Minibinder variants against an anti-sigma factor antagonist

Target, an anti-sigma factor antagonist from Alphaproteobacteria: MDIERLEIDGVSVAAPVGRVDSNTARELETVLVPLFDEAKAIAVDFERLTYISSAGLRVVLIAAKLSKAKNVPLALSGLSQPVREVFQISGFAKLFAIHDNRAQAVAALAKS

Starting minibinder, 63 residues: SRLRRRVLAAYNQFRDLKNIVRGEAERDGDPELFAIAERLERVVKATKRRLEEVEEGLVDDDD

In silico complex, binder last:
């Protein structure tokens, strides 16, 4: 699984590409978890993500917990409609700052 | 059918997500995660009823 990584206006961006399943969820966790010790703020951009499994959703939940525990702001963007519906129906939407696109997420995080 | 496959996939995904959230709620003792798990349980039950209706032919496949 490819994960694009860059920094914009002091915000660390991670952008996974394709599918997060049980095999690739560990790769996503390996990228995200250390950022909470390094970054001032973190944006995860799902624009190029086509599928996320329950294992991948667990990694996203772990990230939300670390954001709160370490006081490192976390935002999500680029959720496809099917993924957004799962987040809303499940209540995951209440755990995150969710934006339509990467630029909006970065702008919000840079202000805080 | 396509409808049946979509409903079955949704059921499996919501059931798995419910189990993940409940496990984390129990591990952390977190009331918000328990509330999310309860909401997911209701969604799982509703999706299972929908799947049963589709399999019984009570809902047209072209919806």
């Amino acid at each position: 699984m490819d994960i694009e990584r860059l920094e914009i206006d002091g915000v660390s961006v991670a952008a996974p590409v394709g599918r997060v399943d049980s095999n690739t969820a560990r790769e996503l966790e390996t990228v995200l978890v250390p950022l909470f010790d390094e970054a001032k703020a973190i944006a995860v951009d799902f624009e190029r993500l086509t599928y996320i499994s329950s294992a991948g959703l667990r990694v996203v939940l772990i990230a939300a917990k670390l954001s709160k525990a370490k006081n490192v702001p976390l935002a999500l963007s680029g959720l496809s409609q099917p993924v957004r519906e799962v987040f809303q129906i499940s209540g995951f939407a209440k755990l995150f700052a969710i934006h339509d696109n990467r630029a909006q997420a970065v702008a919000a995080l840079a202000k805080s | 059918s396509r409808l049946r496959r979509r409903v079955l996939a949704a059921y499996n995904q919501f059931r798995d997500l419910k189990n993940i959230v409940r496990g984390e709620a129990e591990r952390d003792g977190d009331p918000e995660l328990f509330a999310i798990a309860e909401r997911l349980e209701r969604v799982v039950k509703a999706t299972k009823r929908r799947l049963e209706e589709v399999e019984e032919g009570l809902v047209d496949d072209d919806d």

The site combined a helical stretch of the target, carrying S54, L57, R58, L61 and K65, with a largely uncharged patch around V86, S90, the loop residue G91 and F92. From binder helix 1, F14, L17, I20 and V21 supplied nonpolar contacts, D16 lay against target S54, and E24 and D28 formed salt bridges with the target's basic side chains. From binder helix 2, I36 and L40 met target G91 and S90, respectively.

All structures and binding outcomes here were computed, and none was measured. Each round made a mutation in the best design so far, called the parent.

Round 1. I36S, in binder helix 2, left predicted affinity about the same. The isoleucine had rested on target G91, whereas the serine hydrogen-bonded to the backbone of target S90. Binder R39 gained a hydrogen bond to the target I89 backbone, and binder L17 lost contact with target F92. The polar gains may have offset the lost packing, and the starting design remained the parent.

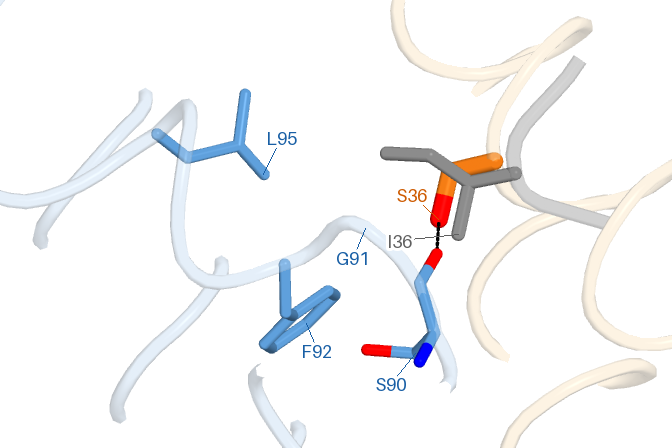
Binder I36S with target S90, G91, F92 and L95, showing the old side chain in gray, the new one in orange and target residues in blue. Here and below, any dashes link polar atoms that lie close in one sampled model; some don't hold up in repeat predictions, and the text doesn't count them.

Round 2. L17T, in helix 1, was computed to be neutral and was not kept. Leucine had touched target L57 and F92, while the shorter, more polar threonine reached only L57. The contact from this position to F92 was apparently dispensable in this parent.

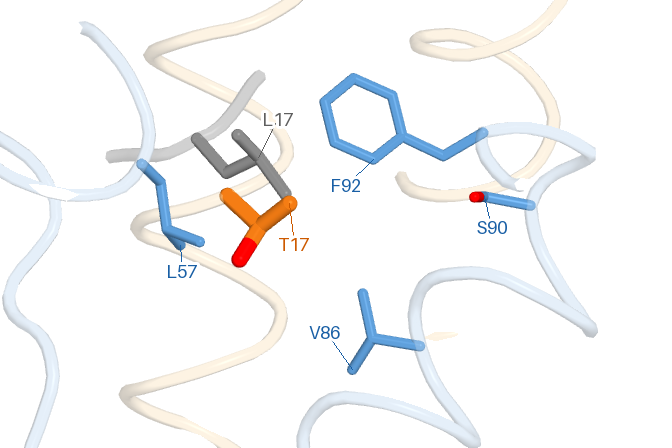
Binder L17T with target L57, V86, S90 and F92.

Round 3. D28E, in helix 1, made no appreciable difference to the calculation. Glutamate preserved the salt bridge to target K65 and also laid its longer side chain against that lysine. The charge pairing, which either acid could supply, probably mattered more than reach. The parent kept D28.

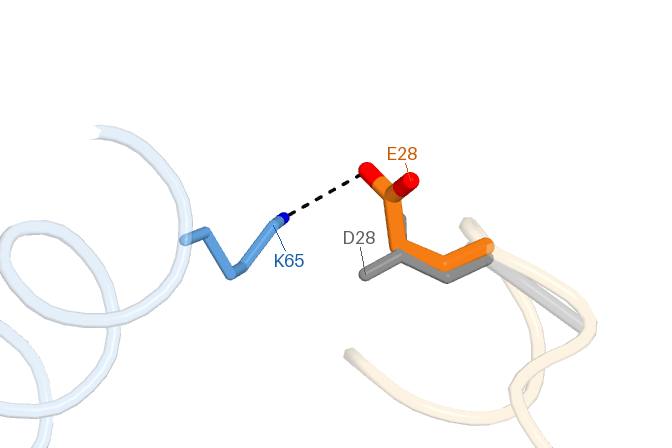
Binder D28E with target K65.

Round 4. With F14M, in helix 1, predicted affinity was essentially unchanged. Methionine took over the ring's contact with target V86, suggesting that a flexible nonpolar chain served about as well there as an aromatic one. The mutation was not carried forward.

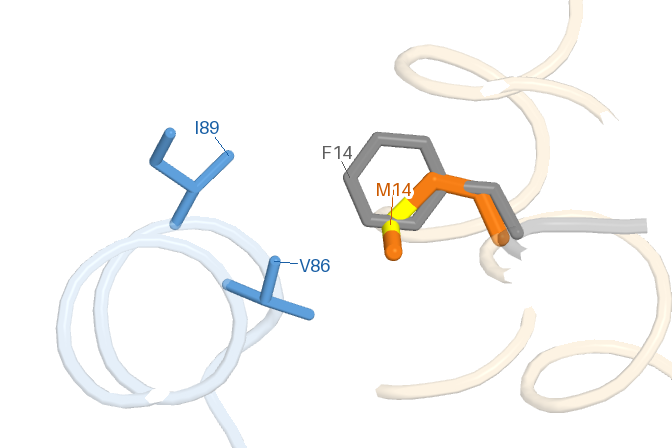
Binder F14M with target V86 and I89.

Round 5. D16T, in helix 1, was neither favored nor disfavored by the calculation. Both side chains lay against target S54, and binder I20 picked up a contact with target L57. Removing the charge and adding that contact brought no net benefit, so the parent stayed as it was.

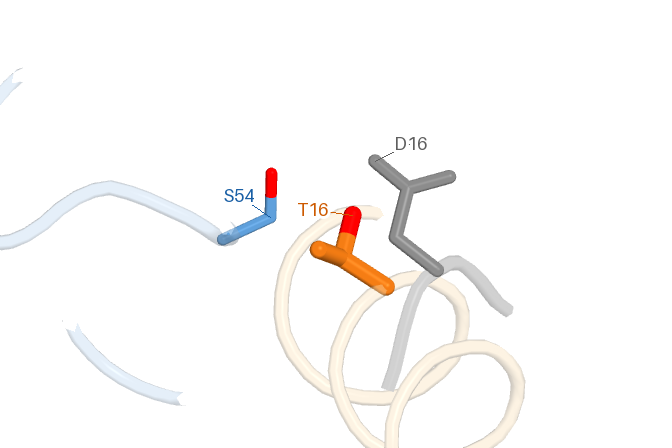
Binder D16T with target S54.

Round 6. I36L, in helix 2, was computed to be strongly favorable. Isoleucine had met only target G91, whereas leucine reached F92 as well. Binder R39 also settled against G91 and hydrogen-bonded to the backbone of target Q88 and I89, although binder F14 lost touch with target V86. Glycine has no side chain and lets a partner come close, so moving the branch point one carbon outward may have seated helix 2 better over this loop. The I36L variant became the parent.

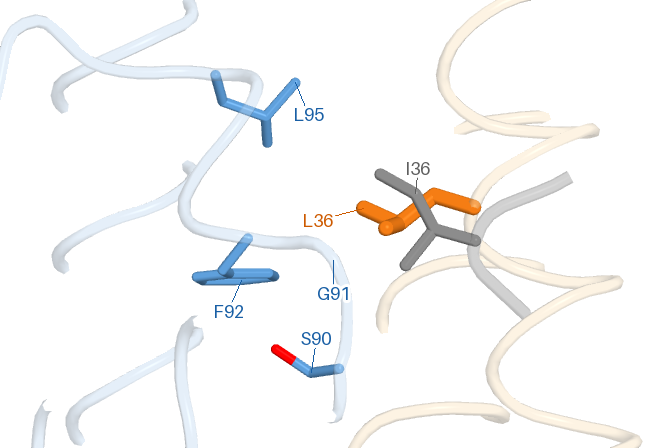
Binder I36L with target S90, G91, F92 and L95.

Round 7. I20H, in helix 1, lowered predicted affinity. Isoleucine had spanned target S54 and R58, but histidine held only the R58 contact. A flat, polar ring probably fitted less well than an aliphatic group between the serine and the long arginine side chain. I20 was retained.

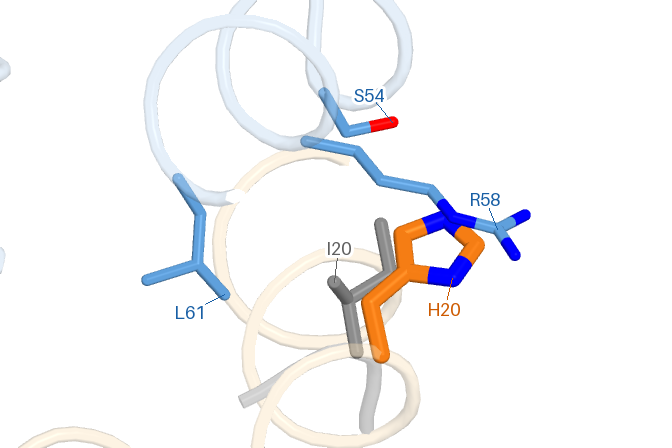
Binder I20H with target S54, R58 and L61.

Round 8. L17M, in helix 1, came out level with the parent in the calculation. Methionine kept leucine's contacts with target L57 and F92 and extended to V86 and S90, while binder L36 gained a contact with target L95. The cost of ordering a more flexible chain may have cancelled the benefit of its wider reach. The mutation was set aside.

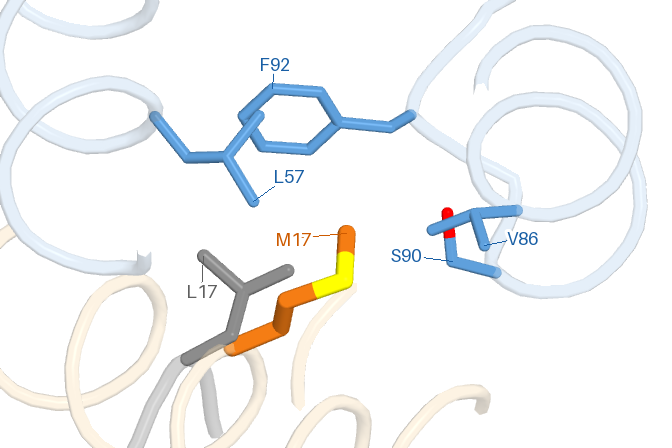
Binder L17M with target L57, V86, S90 and F92.

Round 9. D16T, now made in helix 1 of the I36L parent, was disfavored by the calculation. Aspartate only grazed target S54 in this parent, and threonine made fuller contact with it, so the contacts did not explain the loss. The same mutation had been neutral in round 5, a sign that its effect could depend on the rest of the binder. D16 stayed.

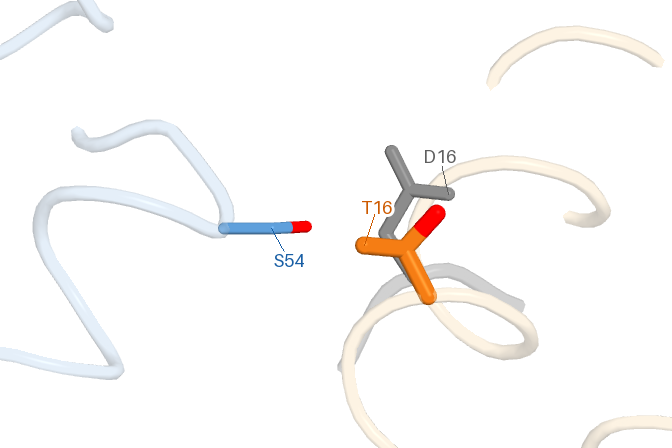
Binder D16T with target S54.

Round 10. L36K, in helix 2, was computed to be strongly unfavorable and was dropped. Leucine had covered target G91 and F92, but the lysine variant could not be placed reliably on the target, leaving no new contacts to interpret. A plausible cause was the cost of burying a charge against a glycine and an aromatic ring.

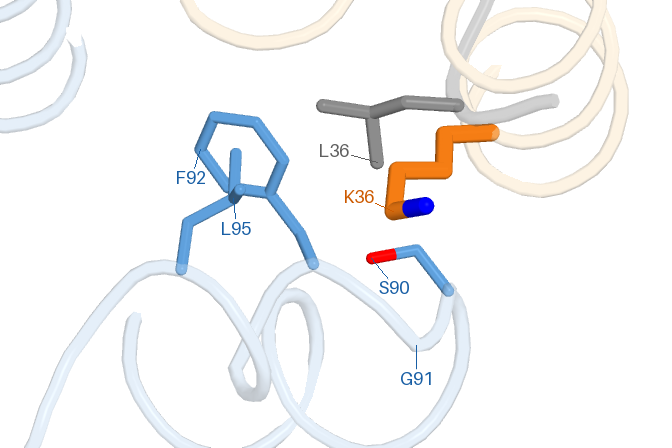
Binder L36K with target S90, G91, F92 and L95.

Round 11. With Q13F, in helix 1, predicted affinity was much higher. Glutamine had hydrogen-bonded to the backbone of target I52, in a loop. Phenylalanine gave up that bond and lay across target S53, S54, L57 and V86, bridging the two parts of the site. Burying a broad, rigid ring against the nonpolar L57 and V86 probably outweighed a hydrogen bond that water could replace. Q13F+I36L became the parent.

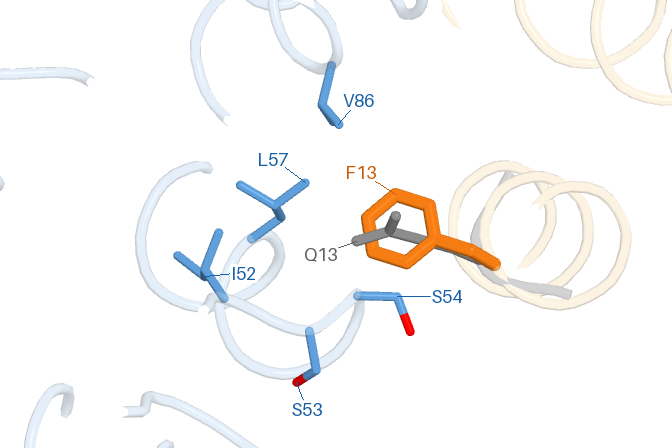
Binder Q13F with target I52, S53, S54, L57 and V86.

Round 12. V43Y, in helix 2, was strongly disfavored by the calculation. Tyrosine touched target I89 just as valine had, but binder R39 lost its hydrogen bonds to the backbone of target Q88 and I89, and binder V21 lost contact with target F92. Losses on both helices suggested that the bulky ring had pushed the binder out of position. The parent kept V43.

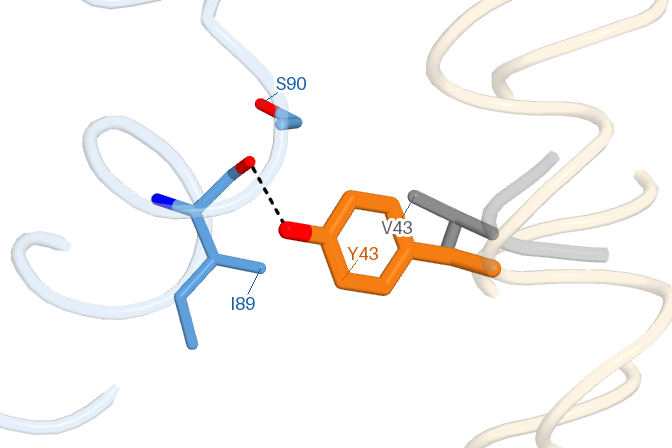
Binder V43Y with target I89 and S90.

Round 13. T47L, in helix 2, had little effect on predicted affinity. Neither side chain made a persistent contact with the target, so the added nonpolar surface apparently had nothing to cover. Elsewhere, binder F14 gained a contact with target V86 and binder L36 with target L95, without evident benefit. The mutation was not kept.

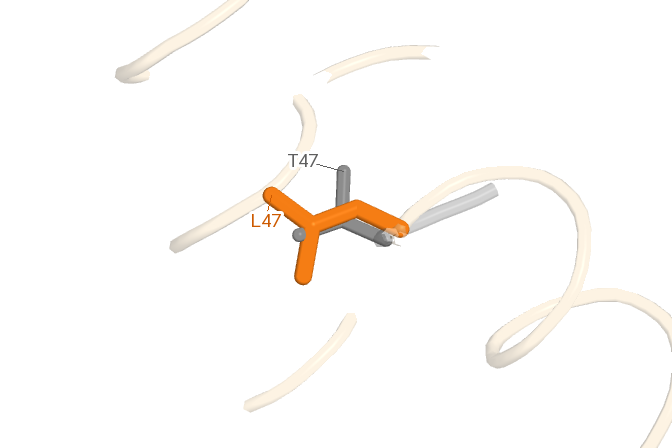
Binder T47L, with no target residue near enough to be drawn.

Round 14. R39H, in helix 2, was favored by the calculation. Arginine had hydrogen-bonded to the backbone of target Q88 and I89 and leaned on G91, but it also brought its positive charge close to target K94. Histidine kept the I89 bond and sat against target S90, which binder F14 now touched too. Relief of the repulsion by a shorter, mostly neutral side chain may have more than repaid the lost contacts. Q13F+I36L+R39H became the parent.

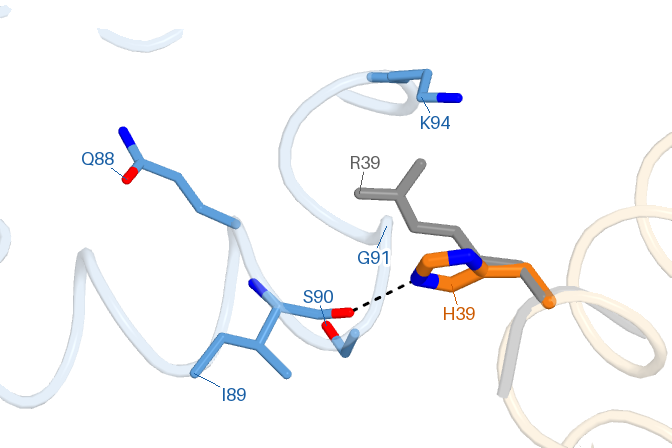
Binder R39H with target Q88, I89, S90, G91 and K94.

Round 15. L36I, which restored the starting residue in helix 2, gave lower predicted affinity. The contacts with target G91 and F92 gave way to contact with target L95, which binder L33 also reached. In agreement with round 6, side-chain shape seemed to matter beyond hydrophobicity, since the two residues are isomers. L36 was retained.

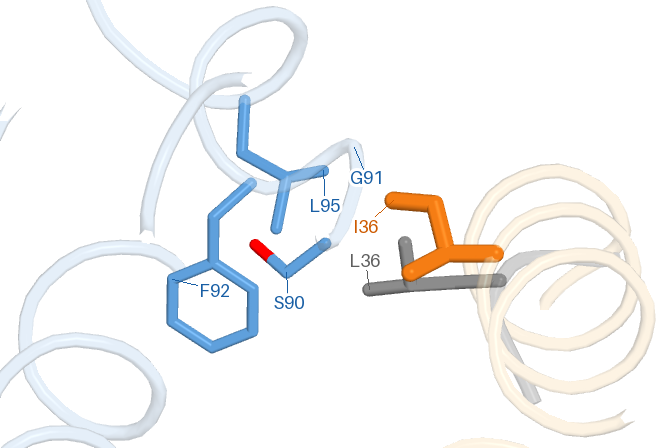
Binder L36I with target S90, G91, F92 and L95.

Round 16. L36Q, at the same position, was computed to be strongly unfavorable. Glutamine still touched target G91 and hydrogen-bonded to the backbone of S90 and G91, but it did not reach F92, and binder F14 lost its contact with target S90. The new bonds probably could not repay both the lost nonpolar packing and the removal of water from the amide. The parent was unchanged.

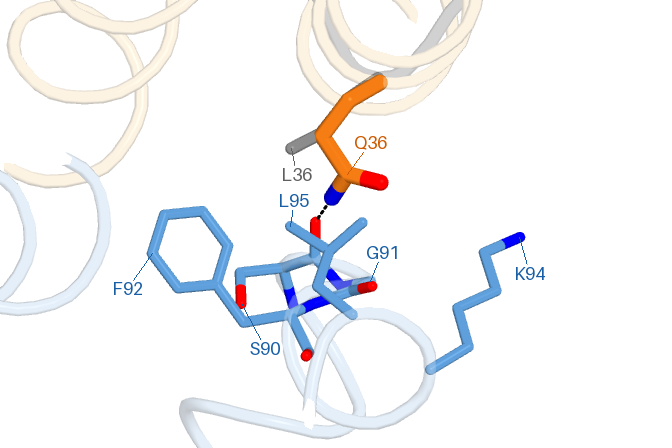
Binder L36Q with target S90, G91, F92, K94 and L95.

Round 17. D16Q, in helix 1, was neutral in the calculation. Where aspartate had merely brushed target S54, the longer glutamine formed a hydrogen bond with it. That bond may have been worth little more than the bonds both groups could make with water. The mutation was not carried forward.

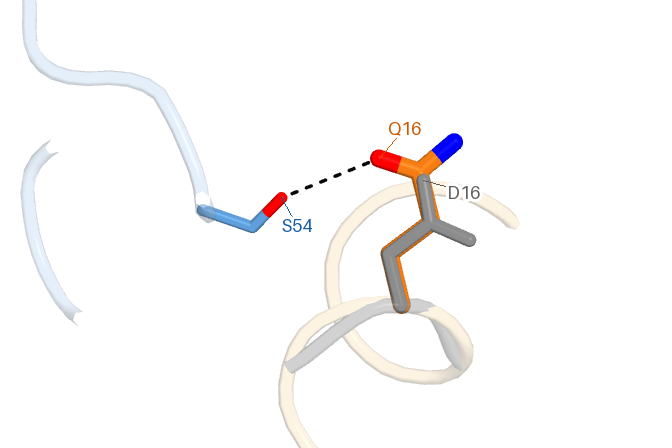
Binder D16Q with target S54.

Round 18. E24W, in helix 1, was computed to be unfavorable. Glutamate had formed salt bridges with target R58 and K65 while resting on L61. Tryptophan lay along target L61, I62 and K65 but could not pair with the charges, and binder V21 lost contact with target F92. Charge matching appeared to suit this basic patch better than aromatic bulk, and E24 stayed.

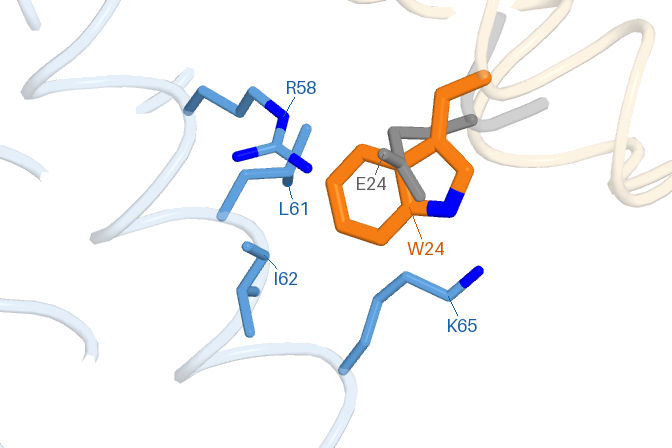
Binder E24W with target R58, L61, I62 and K65.

Round 19. I20L, in helix 1, left predicted affinity about where it was. Leucine reproduced the contacts with target S54 and R58, and binder L33 gained a contact with target L61. Unlike position 36, this position seemed indifferent to where the side chain branched. The parent kept I20.

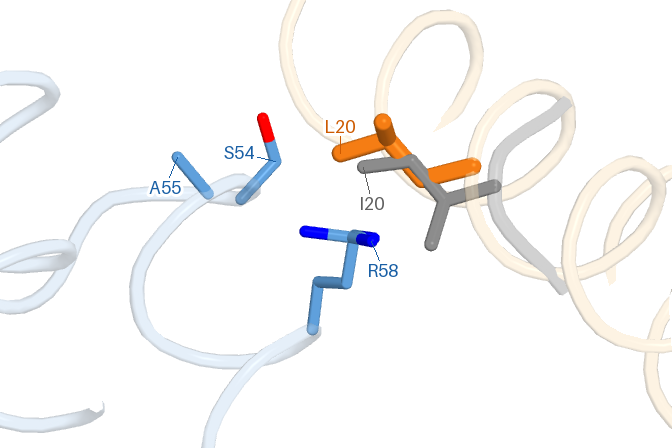
Binder I20L with target S54, A55 and R58.

The best design overall was Q13F+I36L+R39H, with a confidently modelled interface and a predicted affinity much higher than that of the starting design.

Final sequence: SRLRRRVLAAYNFFRDLKNIVRGEAERDGDPELFALAEHLERVVKATKRRLEEVEEGLVDDDD

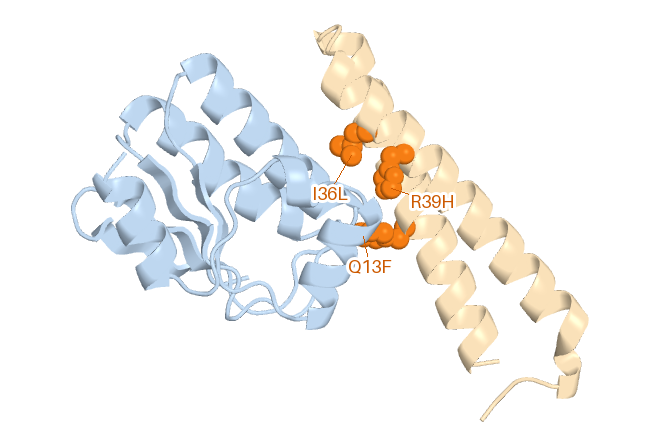
The whole final complex, with the target in pale blue, the binder in pale orange and the side chains changed by Q13F+I36L+R39H as orange spheres.

Against this target, the predictions favor a nonpolar core anchored at binder positions 13 and 36, where the largest gains arose. Position 13 is best served, of the residues tried, by phenylalanine spread over target S53, S54, L57 and V86. At position 36 they favor leucine covering target G91 and F92, with isoleucine poorer and glutamine or lysine much poorer. Position 20 suits an aliphatic side chain, isoleucine or leucine, against target S54 and R58. Positions 14 and 17 also belong to the core but tolerated the replacements tried. Binder V21 and L40 meet target F92 and S90, respectively, and were not varied.

Around that core, the predictions favor side chains compatible with the target's positive charges. These are an acid at position 24 for target R58 and K65, either acid at 28 for K65, and histidine in place of arginine at 39, where it can bond to the target I89 backbone without holding a full positive charge near K94. Binder E32 also pairs with target K68 in the final model, while binder R27 remains close to the like charges of target R58 and K65, though neither position was tested.

The calculations argue against histidine at 20, tryptophan in place of the acid at 24, and tyrosine at 43, where the compact valine already meets target I89. Threonine at 16 was also disfavored once L36 was present. Extra contacts or hydrogen bonds alone often left predicted affinity no higher, so the predictions favor matching each side chain to the local shape and charge while preserving its neighbors' contacts.